# Mutating a nanobody against a Tessaracoccus DUF3224 protein

The target is a DUF3224 domain-containing protein from Tessaracoccus. Its modelled binding site spans several strands and nearby loops, mixing hydrophobic and acidic side chains.

Target sequence: MSEYRATFEVELLPTETVVEGTDRMNLTKTWSGDLEGTSHGTLVSAGDPAHGTAGYVAIERFTGTIAGRRGTVVFQQFATMDGGDAALYYEATPGSGTDELTGFRGSLELTVEDGVHSIVLRTGD

Starting nanobody: QVQLQESGGGLVQPGGSLRLSCAASGSTFSSNNLGWYRQPPGKQREWVATITTRGRIKYADSVKGRFAISRDNAKNTVYLQMNDLKPEDTAVYYCNARYEMFGSWGQGTQVTVSS

Modelled complex:
């Protein structure tokens, strides 16, 4: 198992909601570190984390390099918050890699401190 | 986790102005993508305006040129200046913040535009 480290900046802009009772955002990320590039994607959310219950799903296409390997790959997120406790699945979508990222597999661990989105990407095994 | 509280709503005549404020606590405000939404009577909540962490601003077509969103990171506050108000602007106005990709909402403040 290899570990890679990166940060990203993210912008979220609302777009037309498809599912009543949810909100939809377009996302753009700029990645720095062992992942270098950009992502574009979408996020659908519901609930209210200020009241301790919320959730979202997101999908994004990364374009750039991961540890020097160039290509694209899709990342997917599934997150829940209940009782103020949050859990997040954040993974490379199997089979979504292109070019040097063909066959890429990995999971992402997100930590947010002082406004910095930090990622540990774990690959292989 | 961001906790949000709106203020500045009230009753105003058509053509009038109001300034809404939304105070945030409990997290690093400058890292939030911020927005205003509204829920008119009997309708779904609709988007009004957004200001991103990098300062990009977008408005719904129905309020463009009349409303202005701004943020003051030193005061952990987002504002909505509403000018030339119309009866169709009557709604509960909510602020929204996005940190860690979850969306946080305030309790809402009522704006009523009536003669």
């Amino acid at each position: 198992m290899s570990e890679y480290r990166a940060t990203f900046e993210v912008e979220l802009l609302p777009t037309e909601t498809v599912v009543e009772g949810t909100d939809r955002m377009n996302l753009t990320k700029t990645w720095s570190g062992d992942l270098e590039g950009t992502s574009h994607g979408t996020l659908v959310s519901a609930g209210d984390p200020a009241h301790g219950t919320a959730g979202y799903v997101a999908i994004e296409r990364f374009t750039g390099t991961i540890a020097g390997r160039r290509g694209t790959v899709v990342f997917q997120q599934f997150a829940t918050m209940d009782g103020g406790d949050a859990a997040l699945y954040y993974e490379a979508t199997p089979g979504s890699g292109t070019d040097e990222l063909t066959g890429f597999r990995g999971s992402l661990e997100l930590t947010v401190e002082d406004g910095v989105h930090s990622i540990v990407l774990r690959t292989g095994d | 986790q961001v906790q949000l509280q709106e203020s500045g709503g009230g009753l105003v005549q058509p053509g009038g102005s109001l300034r809404l404020s939304c105070a945030a606590s409990g997290s690093t405000f400058s890292s939030n993508n911020l927005g205003w939404y509204r829920q008119p009577p009997g309708k779904q909540r609709e988007w009004v305006a957004t200001i991103t962490t990098r300062g990009r601003i977008k408005y719904a077509d129905s309020v463009k040129g009349r409303f202005a969103i701004s943020r003051d990171n030193a005061k952990n506050t987002v504002y909505l200046q509403m000018n030339d108000l119309k009866p169709e602007d009557t709604a509960v106005y909510y602020c929204n913040a996005r940190y860690e990709m979850f969306g946080s909402w305030g309790q809402g403040t009522q704006v009523t535009v009536s003669s």

None of these binders has been made or tested, so structures and outcomes alike are predictions. Numbering is sequential along each chain and follows no antibody scheme. Mutations are always in the binder, and the residues they contact are the target's. Each mutant is built on the baseline, the best design so far.

1. How do Thr52 to Phe, Tyr99 to Arg, Phe102 to Leu and Gly103 to Pro compare with the baseline? Thr52 hydrogen-bonds to target Glu11, Tyr99 touches Val112, Phe102 nestles among Pro49, Tyr56 and Met81, and Gly103 grazes Pro49. Predicted binding is worse. No reliable pose emerges to show which mutation is responsible.

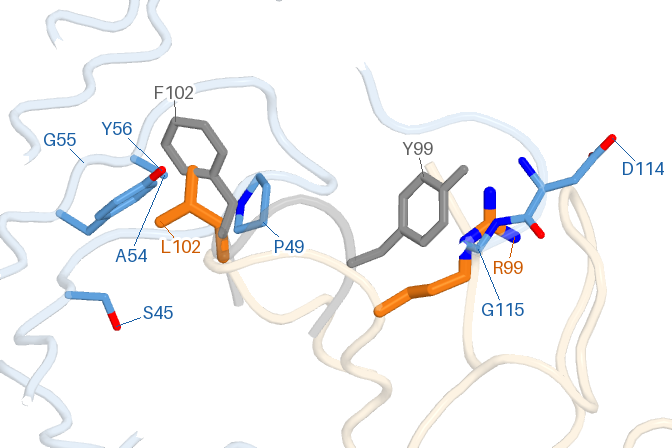
Phe102 to Leu and Tyr99 to Arg, old side chains gray and new ones orange, with target Pro49, Tyr56 and Gly115 in blue. In every panel, a dashed line is a polar contact in that particular model; the text goes by what most predictions agree on, which may be fewer bonds.

2. Suppose we mutate Arg54 to Asn and Ser104 to Phe: is this a poorer binder? Arg54 forms a salt bridge with target Glu9, and Ser104 brushes Pro49. No, it is predicted to be about as good, and the baseline stays. The salt bridge goes while Phe104 settles against Pro49 and Ala50, perhaps an even trade.

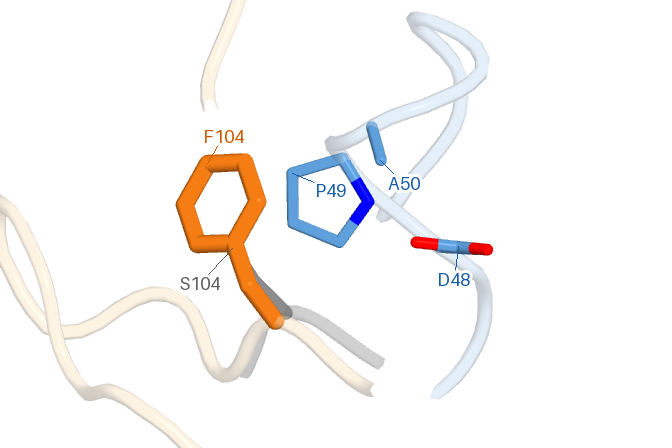
Ser104 to Phe beside target Asp48, Pro49 and Ala50.

3. Do Asn33 to Arg and Thr52 to Lys leave binding intact? Asn33 rests on target Leu12, and Thr52 on Glu11 and Leu13. The prediction changes for the worse. There is no trustworthy pose, but long, positive side chains may fit poorly here despite the nearby glutamate.

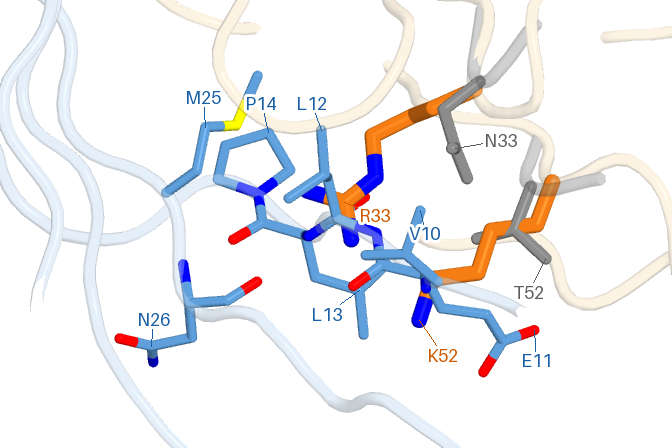
Asn33 to Arg and Thr52 to Lys, laid onto the baseline pose near target Glu11, Leu12 and Leu13.

4. How do Asn32 to Asp and Glu100 to Ser fare? Asn32, in CDR1, has no steady contact, while Glu100, in CDR3, lies against target Val112. Predicted binding improves, and this becomes the baseline. Neither new residue holds a steady contact, though binder Arg54 gains a hydrogen bond to target Thr30. The local contacts do not explain the gain.

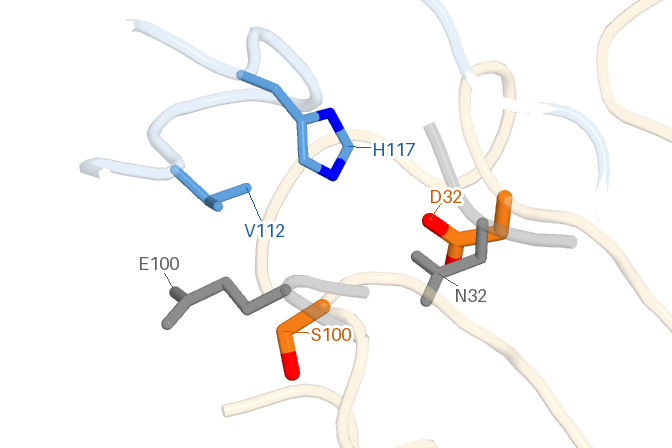
Glu100 to Ser and Asn32 to Asp, with target Val112 and His117.

5. Would Thr28 to Asn, Thr52 to Arg, Arg54 to Lys and Phe102 to Thr make a poorer binder? Thr28 grazes target Asp114, Thr52 and Arg54 engage Glu11 and Glu9, and Phe102 occupies the pocket by Tyr56. Yes, a far poorer one is predicted. No convincing pose forms, possibly in part because threonine is too small and polar to replace the ring.

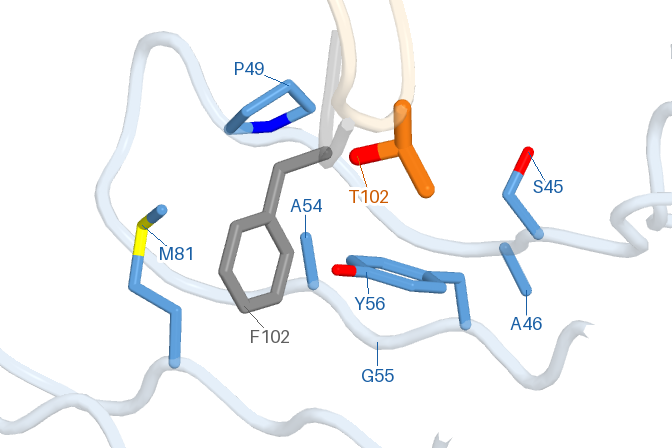
Phe102 to Thr near target Pro49, Tyr56 and Met81.

6. Should we expect Thr50 to Ser and Phe102 to Ala to change binding? Thr50, in CDR2, touches target Pro14, while Phe102 reaches from Pro49 to Ala86. Yes, predicted binding is far worse. The pose is unresolved, but both mutations remove nonpolar surface, and alanine would probably leave the pocket largely empty.

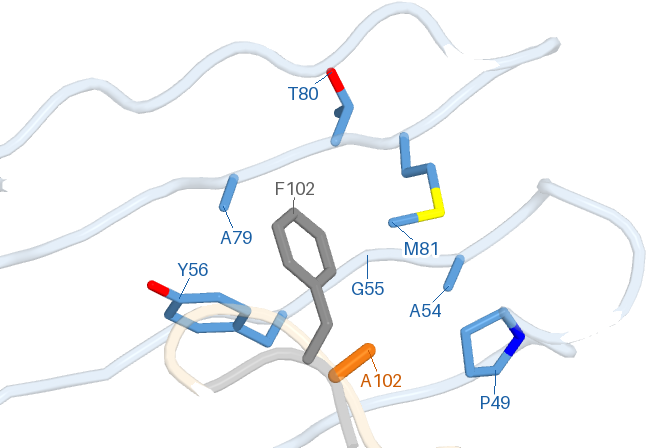
Phe102 to Ala among target Pro49, Tyr56, Ala79 and Met81.

7. Where do Asn33 to Tyr and Ser104 to Arg stand against the baseline? Asn33 now hydrogen-bonds to the backbone of target Val10 and Leu12, and Ser104 skims Asp48 and Pro49. Binding is expected to be impaired. Without a dependable pose, one guess is that tyrosine is too bulky to sit against that strand as asparagine does.

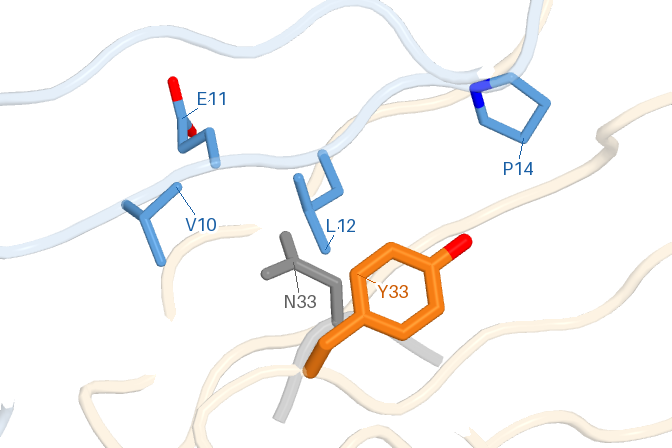
Asn33 to Tyr beside target Val10, Glu11 and Leu12.

8. Suppose we combine Thr28 to Asn, Tyr99 to Trp, Phe102 to Tyr and Ser104 to Asp: does binding suffer? Thr28 and Ser104 lightly touch target loops, Tyr99 leans on Val112, and Phe102 fills its pocket. Yes, the predicted loss is large. No pose is reliable, so the cause is unclear, though the enlarged aromatics may not fit.

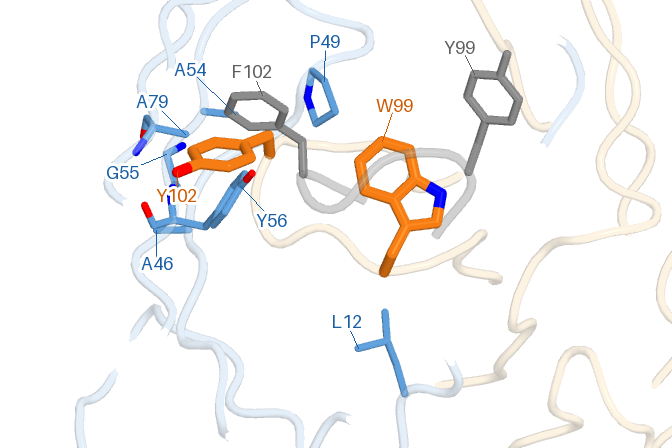
Phe102 to Tyr and Tyr99 to Trp, laid onto the baseline pose near target Pro49, Tyr56 and Ala79.

9. Do Asn33 to Asp, Lys58 to Arg, Arg98 to Leu and Gly103 to Ile preserve binding or change it? Asn33 bonds to the target backbone, and Arg98 contacts Leu12, Met25 and Ser45. Lys58 only grazes Leu13, as Gly103 does Pro49. Predicted binding changes greatly for the better, making this the baseline. The pose shifts: Leu98 and Ile103 both meet Leu12, Ile103 also reaches Leu43, and Arg58 forms a salt bridge with Glu11. Asp33 makes little contact, while binder Tyr37 now hydrogen-bonds to the Leu12 backbone. Covering a hydrophobic patch and adding a charge pair plausibly help, but no single mutation can take the credit.

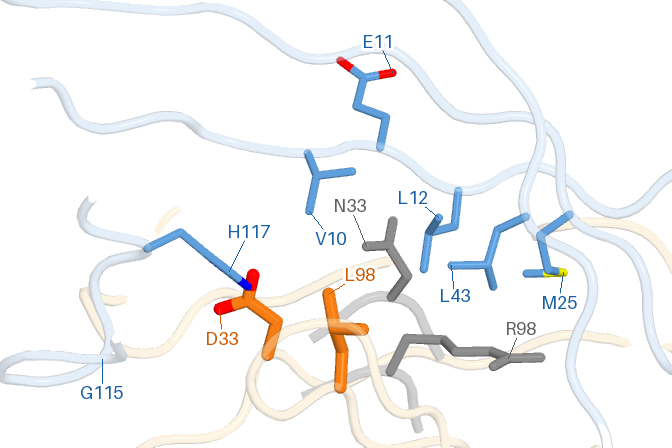
Arg98 to Leu and Asn33 to Asp, with target Leu12, Met25 and His117.

10. How do Ser31 to Leu, Tyr99 to Arg, Ser100 to Phe and Ile103 to Phe compare? Ser31 brushes target Val112, Tyr99 rests on it, the Ser100 backbone bonds to His117, and Ile103 covers Leu12 and Leu43. Computed binding is much worse. In a shifted pose, Phe100 gains Leu88, Leu110 and Val112, but Arg99 leaves Val112 and Phe103 moves to Met25. The added hydrophobic contact apparently cannot repay the disturbed fit.

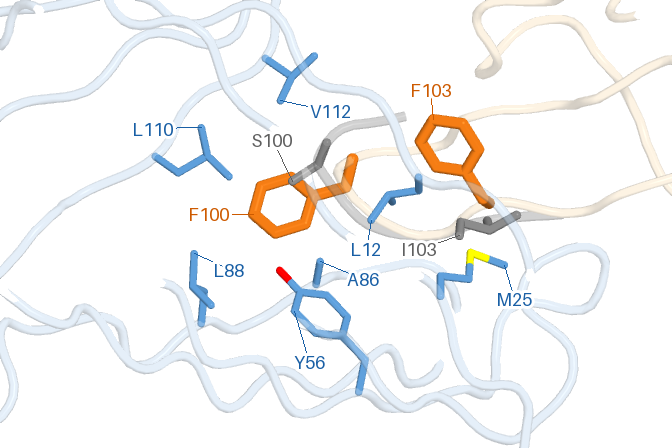
Ile103 to Phe and Ser100 to Phe, with target Leu12, Met25, Leu110 and Val112.

11. Would Ser31 to Tyr and Phe102 to Ile weaken the binder? Ser31 skirts target Val112 and Gly115, and Phe102 lies against Tyr56 and Met81. Yes, by a wide predicted margin. No clear pose results; branched isoleucine may be a poor substitute for a flat ring, though Tyr31 could also contribute.

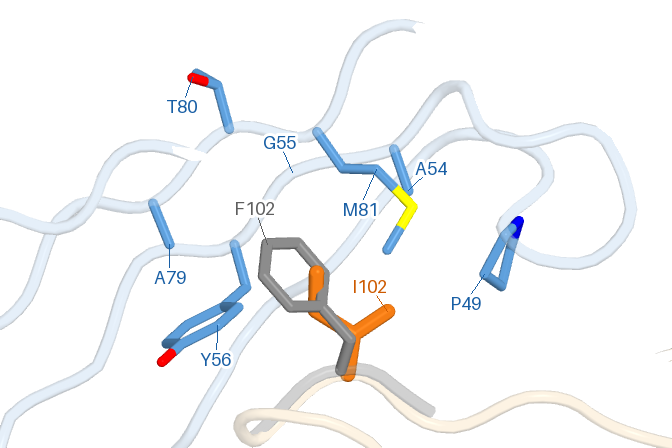
Phe102 to Ile among target Pro49, Tyr56 and Met81.

12. Does binding stay intact with Arg58 to Ala, Leu98 to Trp, Ser100 to Met and Phe102 to Tyr? The old residues contact target Glu11, Leu12, His117 and the Tyr56 pocket, respectively. It is predicted to become far worse. Trp98 and Met100 add contacts, but the Arg58 salt bridge disappears, and Tyr102 bonds to the Thr80 backbone while losing Ala79 and Ala86. Burying its hydroxyl may cost more than that hydrogen bond returns.

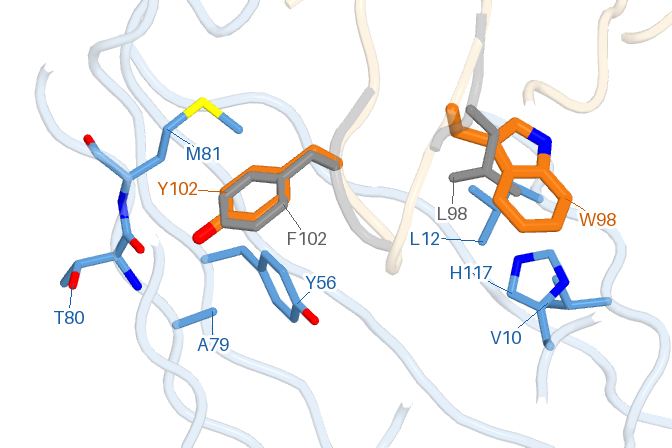
Phe102 to Tyr and Leu98 to Trp, with target Leu12, Tyr56 and Thr80.

13. What should we expect from Arg58 to Gln, Met101 to Asp, Phe102 to Tyr and Ile103 to Val? Arg58 pairs with target Glu11, Met101 sits among Phe8, Val10, Leu43 and Tyr56, and Phe102 and Ile103 cover adjoining hydrophobic surface. Predicted binding falls sharply. No credible pose remains, and placing charged aspartate in such oily surroundings is one likely cost.

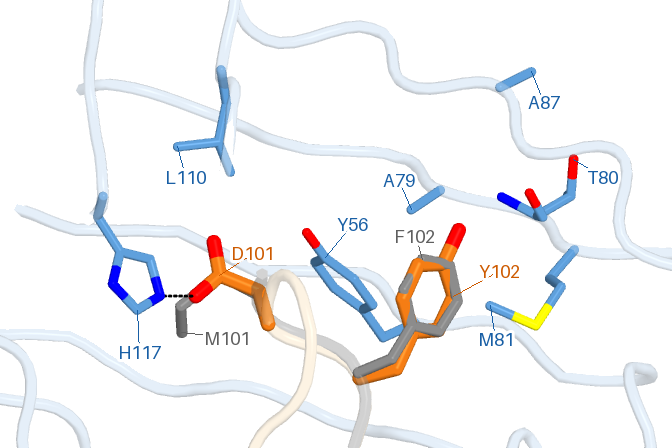
Phe102 to Tyr and Met101 to Asp, with target Tyr56, Met81 and Leu110.

14. Suppose we make Ser31 to Leu, Arg56 to Pro, Phe102 to Tyr and Ser104 to Ala: is the binder poorer? Both serines make only glancing contact, Arg56 pairs with target Glu9, and Phe102 holds its pocket. Yes, far poorer in the prediction. Pro56 loses the salt bridge, and Tyr102 again bonds to the Thr80 backbone and loses Ala86. Either change could matter.

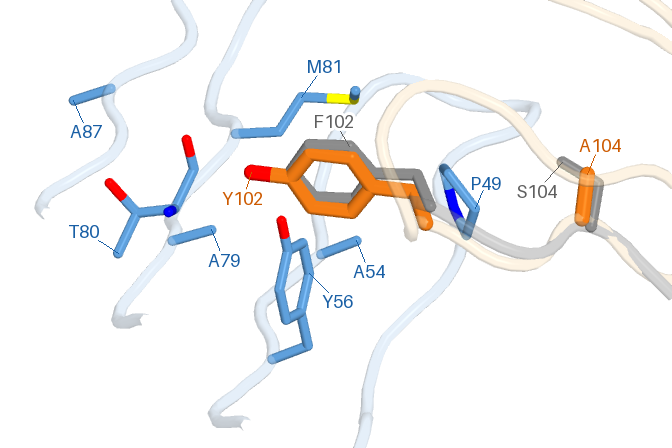
Phe102 to Tyr and Ser104 to Ala, with target Pro49, Tyr56 and Thr80.

15. Do Ile57 to Glu and Ser104 to Asn alter binding? Ile57 has no steady contact, and Ser104 brushes target Pro49 and Ala50. Predicted binding is about the same, so the baseline stays. Glu57 also lacks a steady partner, and Asn104 rests on Ala50 as a few contacts lapse elsewhere. Both positions seem peripheral.

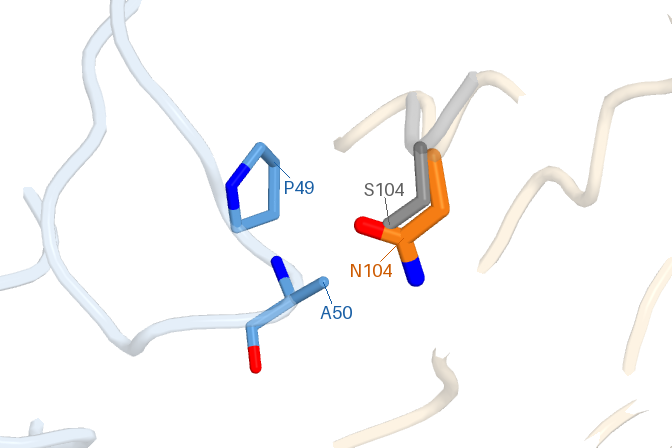
Ser104 to Asn beside target Pro49 and Ala50.

16. How do Tyr99 to Val and Ile103 to Trp measure up? Tyr99 touches target Val112, and Ile103 touches Leu12 and Leu43. Binding is expected to be greatly impaired. Val99 loses its contact, while Trp103 keeps both leucines and adds Met25 and Ser45. The missing tyrosine or the tryptophan's bulk may outweigh that extra reach.

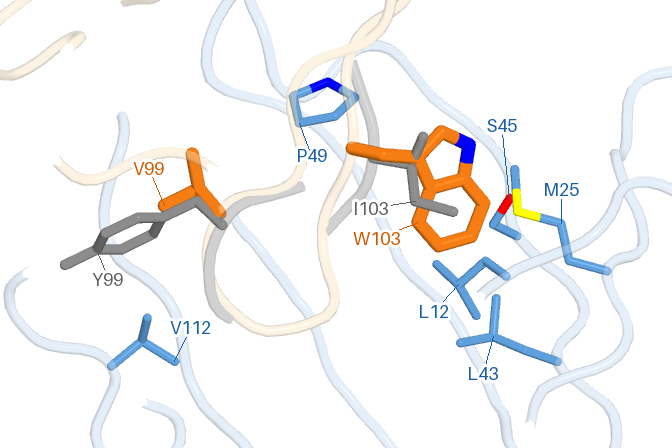
Ile103 to Trp and Tyr99 to Val, with target Leu12, Leu43 and Val112.

17. Would Ser100 to Gly and Phe102 to Leu give a poorer binder? The Ser100 backbone bonds to target His117, and Phe102 spans its pocket. Yes, a much poorer one is predicted. Gly100 keeps the hydrogen bond, but Leu102 retains only Pro49 and Tyr56. An underfilled pocket is the likely reason, though glycine may also loosen the loop.

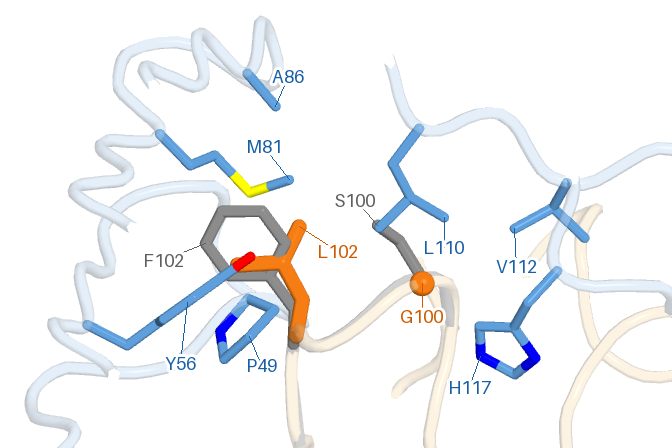
Phe102 to Leu and Ser100 to Gly, with target Pro49, Tyr56, Met81 and His117.

The best design is mutant 9, which carries Asn32 to Asp, Asn33 to Asp, Lys58 to Arg, Arg98 to Leu, Glu100 to Ser and Gly103 to Ile. It is predicted to bind far better than the start, with moderate confidence in its modelled interface.

Final sequence: QVQLQESGGGLVQPGGSLRLSCAASGSTFSSDDLGWYRQPPGKQREWVATITTRGRIRYADSVKGRFAISRDNAKNTVYLQMNDLKPEDTAVYYCNALYSMFISWGQGTQVTVSS

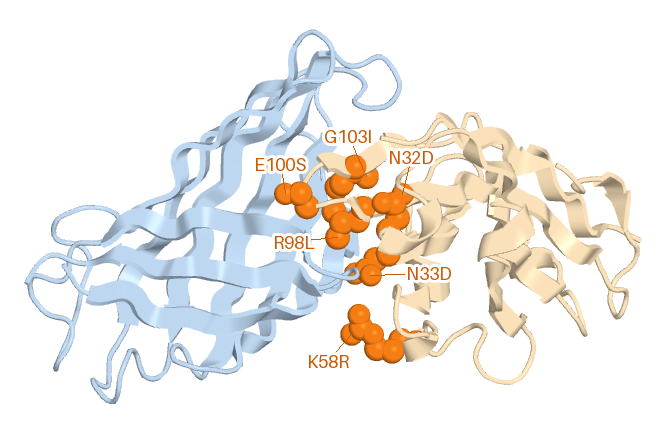
The final complex, with the target pale blue, the binder pale orange and side chains that differ from the start as orange spheres.

The predictions favor a hydrophobic CDR3 of closely matched shape: Leu98 and Ile103 over target Leu12, Met101 against Val10 and Leu43, Tyr99 on Val112, and Phe102 in the pocket lined by Pro49, Tyr56 and Met81. Around that core, they favor a small serine at binder position 100, and Arg56 and Arg58 facing target Glu9 and Glu11. Binder positions 57 and 104 appear more forgiving.

Because the mutations come in groups, each lesson is an inference. The most consistent is to keep Phe102, since every mutant replacing it, even with tyrosine, has worse predicted binding. The predictions also argue against charge at binder position 101, aromatics at 103, bulky residues at 33 and 52, and giving up Tyr99 or the Arg56 and Arg58 salt bridges.